# Side-chain replacements in a nanobody modeled against a Saccharibacteria glutaredoxin

A loop cysteine, the first of a CxxC motif, marks the site addressed here on a glutaredoxin family protein from a Candidatus Saccharibacteria bacterium. The binder was a 125-residue nanobody (VHH). All structures were computed, and every effect on binding is a prediction drawn from them rather than a measurement.

Target sequence: MTTLYSSPDCAYCHMVREYLKKKKVHFKEYDISDNPKAFNWVKENAPVIATPVVDIDGKIIVGFDRQKIDAALAR

Starting nanobody: QVQLVETGGGLVQTGGSLRLSCKASGRLPNVVVLGWFRQAPGKERDFVAKIVVSNGALTYADSVKGRFTISRDNASNMVYLLMNNLKPEDTAVYYCAAFKLLGATPFHSEFTYYWGQGTQVTVSS

Numbering runs sequentially along each chain, without an antibody scheme. In the starting model, CDR1 and CDR2 faced target P8, D9 and D31–D34, while CDR3 made backbone hydrogen bonds with target I49, T51 and F64. Each candidate was built on, and compared with, the best design so far.

## 1. V33L

The V33L form was predicted to perform far worse than the starting design. In CDR1, leucine met target P8 and S33 just as valine had, but binder F111 lost target T51, and binder Y113 lost its hydrogen bond to the target I32 backbone. The longer side chain may have disturbed the seating of CDR3. Valine was kept.

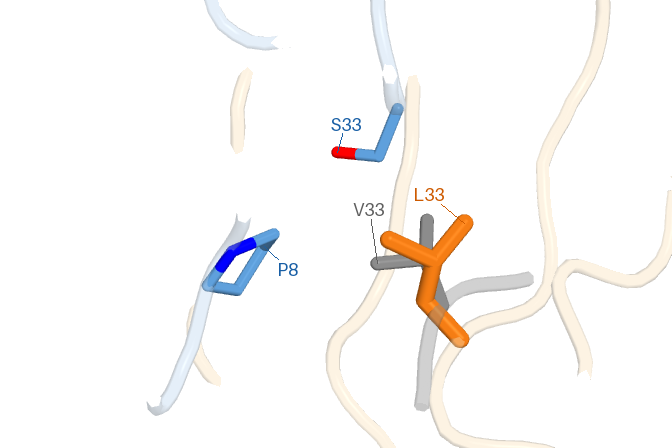
V33L beside target P8 and S33, with the old side chain gray, the new one orange and target residues blue. Each close-up shows one of several predicted models, with close polar atoms joined by dashes; the description keeps to bonds found in a majority of the models.

## 2. T59N+S109V

Predicted binding of the T59N+S109V variant was impaired. In CDR2, asparagine turned a marginal contact with target D34 into a hydrogen bond, while valine in CDR3 preserved the backbone bond to target T51. These contacts did not explain the decline, which could not be assigned to either replacement. Both were discarded.

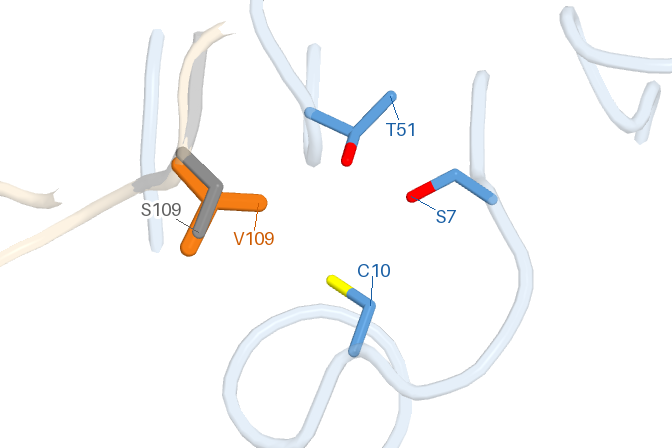
S109V with target S7, C10 and T51.

## 3. V32W+S109T

With V32W+S109T, computed affinity fell steeply. Despite its bulk, tryptophan in CDR1 only grazed target P8 and D9, as valine had. Threonine kept the backbone bond to target T51, and binder F111 gained target A50. Poorly accommodated bulk or branching was a possible cause, but the two replacements were not separated, and neither was retained.

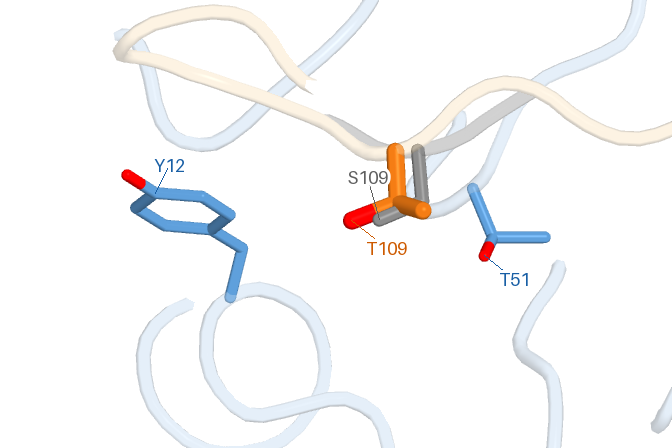
S109T with target Y12 and T51.

## 4. F99I

If F99I was made, the binder was expected to bind far less well. This CDR3 phenylalanine had rested against target S7, I32, S33 and F39, whereas isoleucine reached only S33. Binder K50 packed closer to that serine, but binder Y113 lost its hold on it. Isoleucine branches at the β-carbon, next to the backbone, and that shape may have fitted poorly here. Phenylalanine stayed.

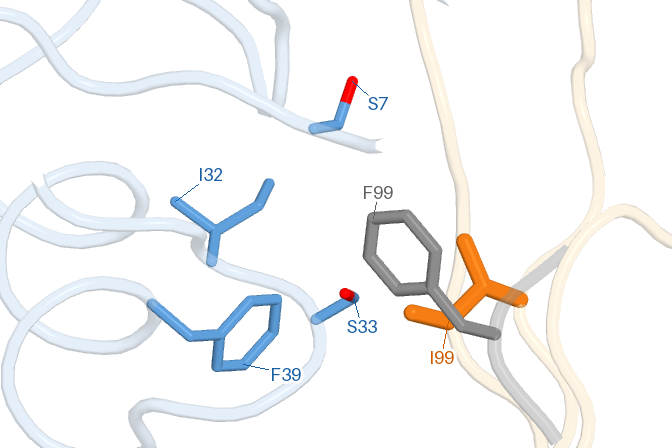
F99I with target S7, I32, S33 and F39.

## 5. F107N

Applied to the starting design, F107N favored predicted binding. Asparagine gave up the ring's contact with target Y12 but still lay against target G63 and F64 and kept the backbone bond to F64. This CDR3 position seemed to work through its main chain, which a smaller, polar side chain may have suited better. The replacement was carried forward.

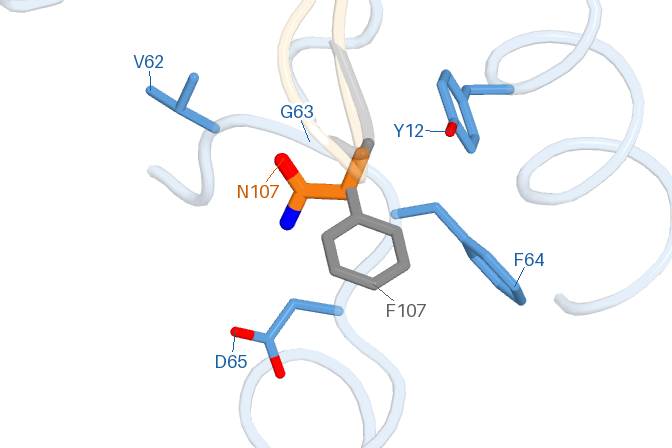
F107N with target Y12 and V62–D65.

## 6. H108Y

Computed against the best design so far, H108Y was about level for binding. Histidine in CDR3 had touched target A50, V62 and G63, and tyrosine extended that coverage to V48. Either ring appeared to suit this largely nonpolar patch, and the extra contact brought no clear benefit. The candidate was not adopted.

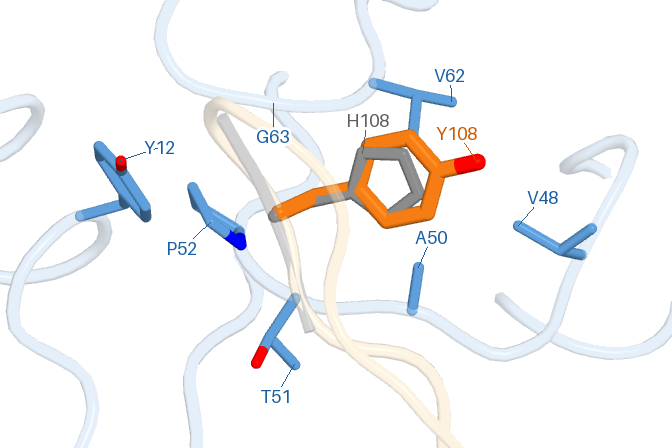
H108Y with target V48, A50, V62 and G63.

## 7. V32Y

The V32Y form was predicted to perform worse than the best design so far. Like valine, tyrosine only brushed target P8 and D9, so the contacts offered no explanation. Together with the tryptophan candidate, this suggested that a large ring found nothing useful to cover here. Valine remained.

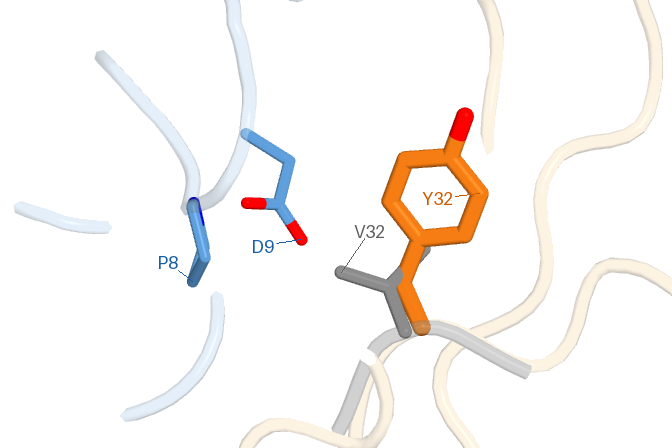
V32Y beside target P8 and D9.

## 8. K50D

Modeled binding of the K50D variant was severely impaired. The CDR2 lysine had formed salt bridges with target D31 and D34 and a hydrogen bond with target S33. Aspartate lost these and scarcely reached S33 or D34. The replacement also set a negative charge near two carboxylates, which probably added repulsion. Lysine was kept.

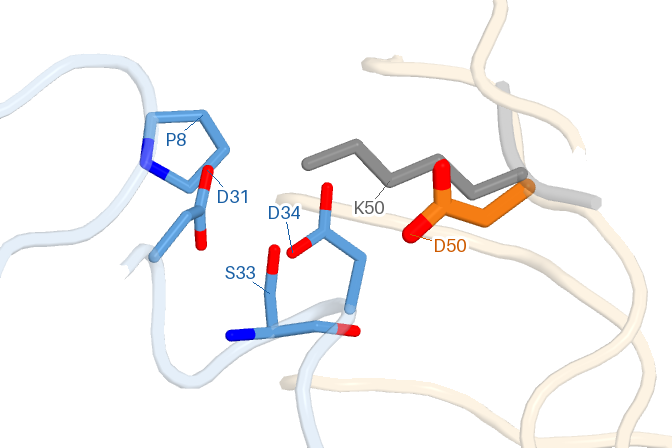
K50D with target D31, S33 and D34.

## 9. S109L

Through S109L, the binder's predicted affinity rose. Serine had contributed only a backbone bond to target T51. Leucine retained it and also settled against target C10, the motif cysteine. Sulfur-containing side chains pair well with aliphatic ones, so the added nonpolar contact plausibly helped. L109 joined N107 in the best design so far.

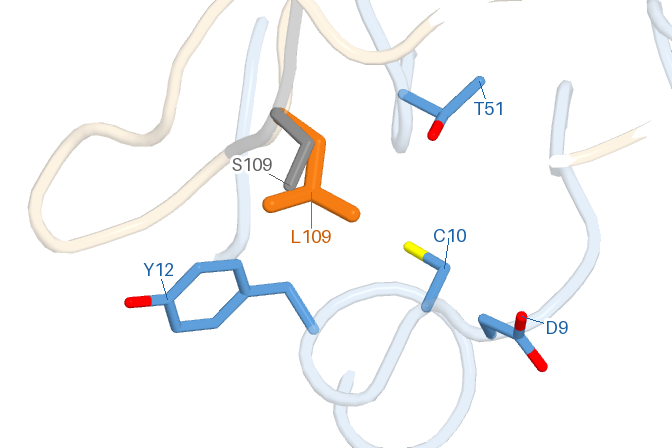
S109L with target D9, C10, Y12 and T51.

## 10. L109I

With L109I, the binder was expected to bind less well. Isoleucine preserved both the contact with target C10 and the bond to target T51, but binder Y113 lost its bond to target I32 and its packing against target S33. Shape seemed to matter as well as hydrophobicity: isoleucine is β-branched, like the valine and threonine tried here in paired replacements. Leucine stayed.

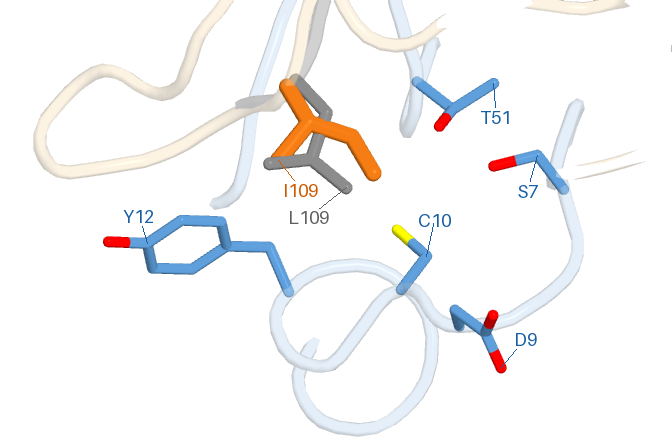
L109I with target S7, C10, Y12 and T51.

## 11. P106S+H108Y

Applied to the best design so far, P106S+H108Y favored computed binding. In CDR3, serine kept proline's backbone hydrogen bond to target Y12, while tyrosine added target V48 and G63 to histidine's A50 and V62. Binder N107 gained a further bond to the target F64 backbone, although binder Y113 lost its bond to target I32.

Removing proline may have let the loop settle. However, P106S was never tried alone, and H108Y had been neutral only in an earlier background, so the gain belonged to the pair. Both were carried forward.

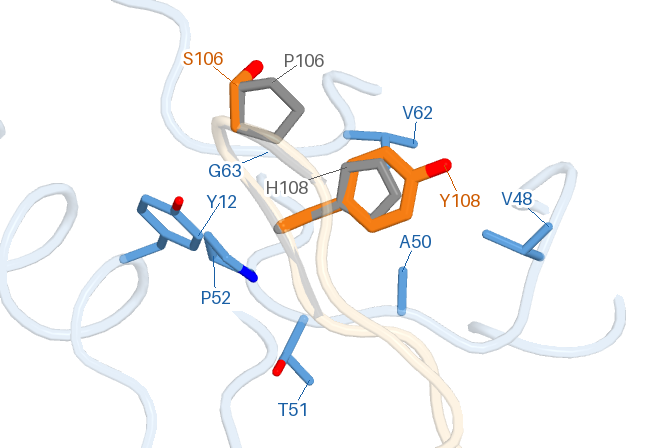
P106S+H108Y with target Y12, V48, A50, V62 and G63.

## 12. Y113H

Computed against the best design so far, Y113H left binding about the same. Histidine in CDR3 kept tyrosine's contact with target F39 but lost both the packing and the hydrogen bond at target S33. Binder F99 regained contact with F39, perhaps compensating. Tyrosine was retained, though its hydroxyl appeared dispensable.

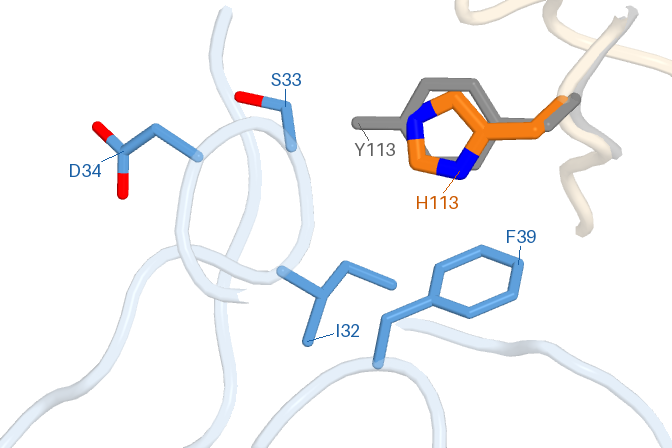
Y113H with target I32, S33, D34 and F39.

## 13. T59Y+L109Q

The T59Y+L109Q form was predicted to perform worse than the best design so far. Tyrosine made no lasting target contact where threonine had grazed target D34. Glutamine kept the backbone bond to target T51 but lost leucine's contacts with target C10 and Y12, and binder V32 slipped from target D9. Lost nonpolar packing was a plausible cause, though neither replacement was isolated. Both were dropped.

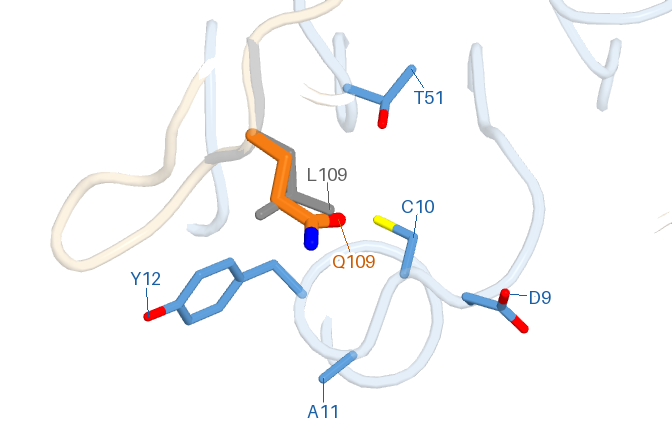
L109Q with target C10, Y12 and T51.

## 14. V33A+Y108D

Predicted binding of the V33A+Y108D variant was greatly impaired. Alanine no longer reached target P8 or S33. Aspartate only skimmed the area that tyrosine had covered around target A50, V62 and G63, placing a charge beside nonpolar groups. Binder Y113 recovered its bond to target I32. Either loss of packing could have driven the decline, and neither replacement was kept.

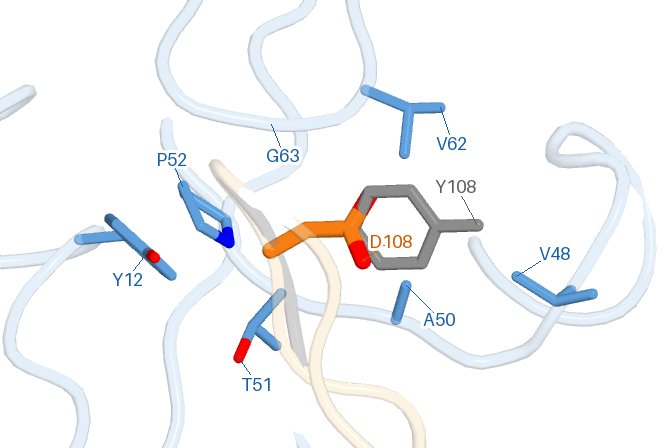
Y108D with target V48, A50, V62 and G63.

## 15. V32S

With V32S, computed affinity fell. Valine had by then come to rest against target P8 and D9, whereas serine made only a glancing contact with P8. Since tyrosine had also fared worse, a compact nonpolar side chain seemed to suit this position, perhaps partly by shaping CDR1. Valine stayed.

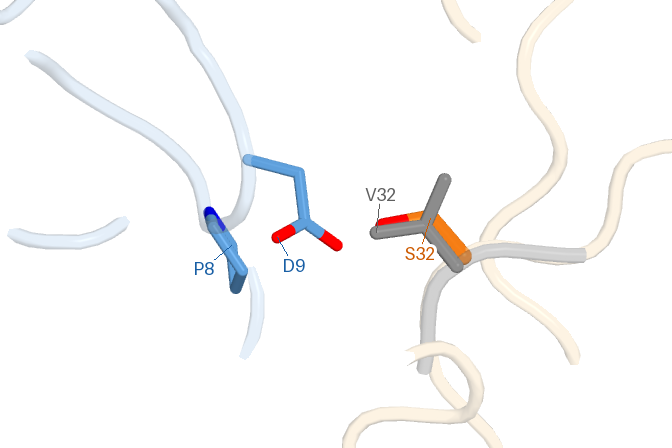
V32S beside target P8 and D9.

## 16. N107S

If N107S was made, the binder was expected to bind about equally well. Serine kept the contacts with target G63 and F64 and the main-chain bond to F64. Asparagine's additional bond was lost, as was the packing of binder V32 against target P8 and D9. The result fitted a position served by either small polar residue. Asparagine was retained.

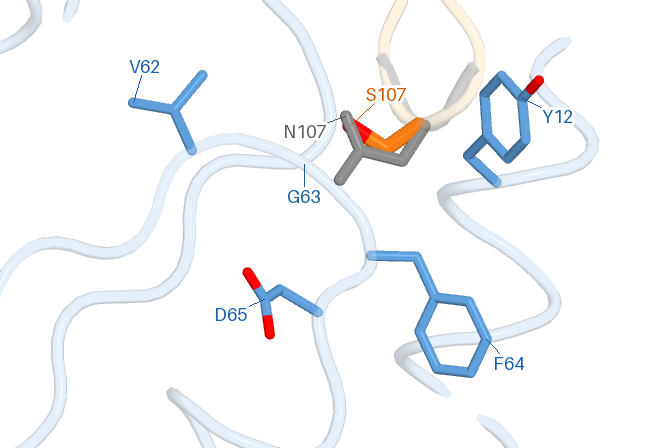
N107S with target V62–D65.

## 17. F99L

Applied to the best design so far, F99L was roughly neutral for predicted binding. Leucine touched target S33 but lost target S7 and I32. Binder K50 packed against S33, while binder Y113 and V32 lost their packing contacts with target S33 and P8/D9, respectively. Isoleucine had shed similar contacts at great predicted cost, so β-branching seemed a likelier problem than loss of the ring, although the backgrounds differed. Phenylalanine remained.

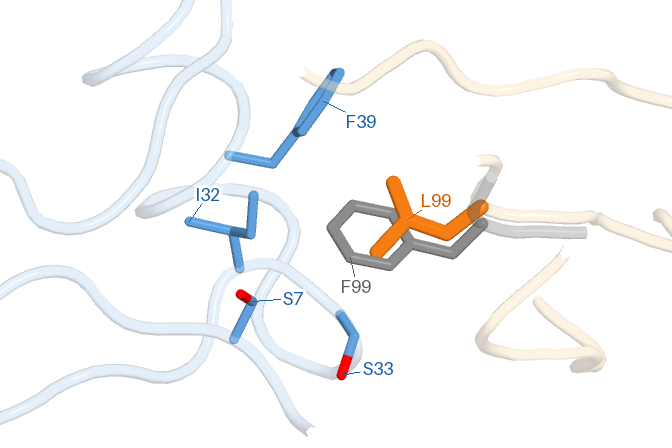
F99L with target S7, I32, S33 and F39.

## Final design

The best design overall was candidate 11, carrying P106S+F107N+H108Y+S109L. It was predicted to bind far better than the starting nanobody, with a confidently modeled interface.

Final nanobody: QVQLVETGGGLVQTGGSLRLSCKASGRLPNVVVLGWFRQAPGKERDFVAKIVVSNGALTYADSVKGRFTISRDNASNMVYLLMNNLKPEDTAVYYCAAFKLLGATSNYLEFTYYWGQGTQVTVSS

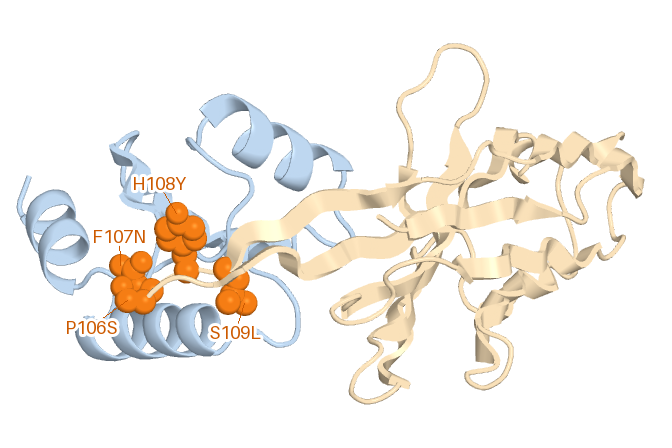
The final complex, with the target pale blue, the binder pale orange and side chains that differ from the start as orange spheres.

## What the predictions favored

The predictions favored a positive charge at binder position 50, facing target D31 and D34, and valines at binder positions 32 and 33, beside target P8. They also favored a CDR3 whose backbone bonded to target Y12, I49, T51 and F64. Along that loop, the preferred residues were a small polar one at 107, a ring at 108 over target A50 and V62, and leucine at 109 against target C10. Serine at 106 was supported only together with tyrosine at 108. Position 99 accepted phenylalanine or leucine, and 113 accepted tyrosine or histidine.

The models argued against an acid at binder position 50, leucine at 33, a large ring or serine at 32, and isoleucine at 99 or 109. Alanine at 33, aspartate at 108, and valine, threonine or glutamine at 109 were disfavored less certainly, having appeared only in pairs.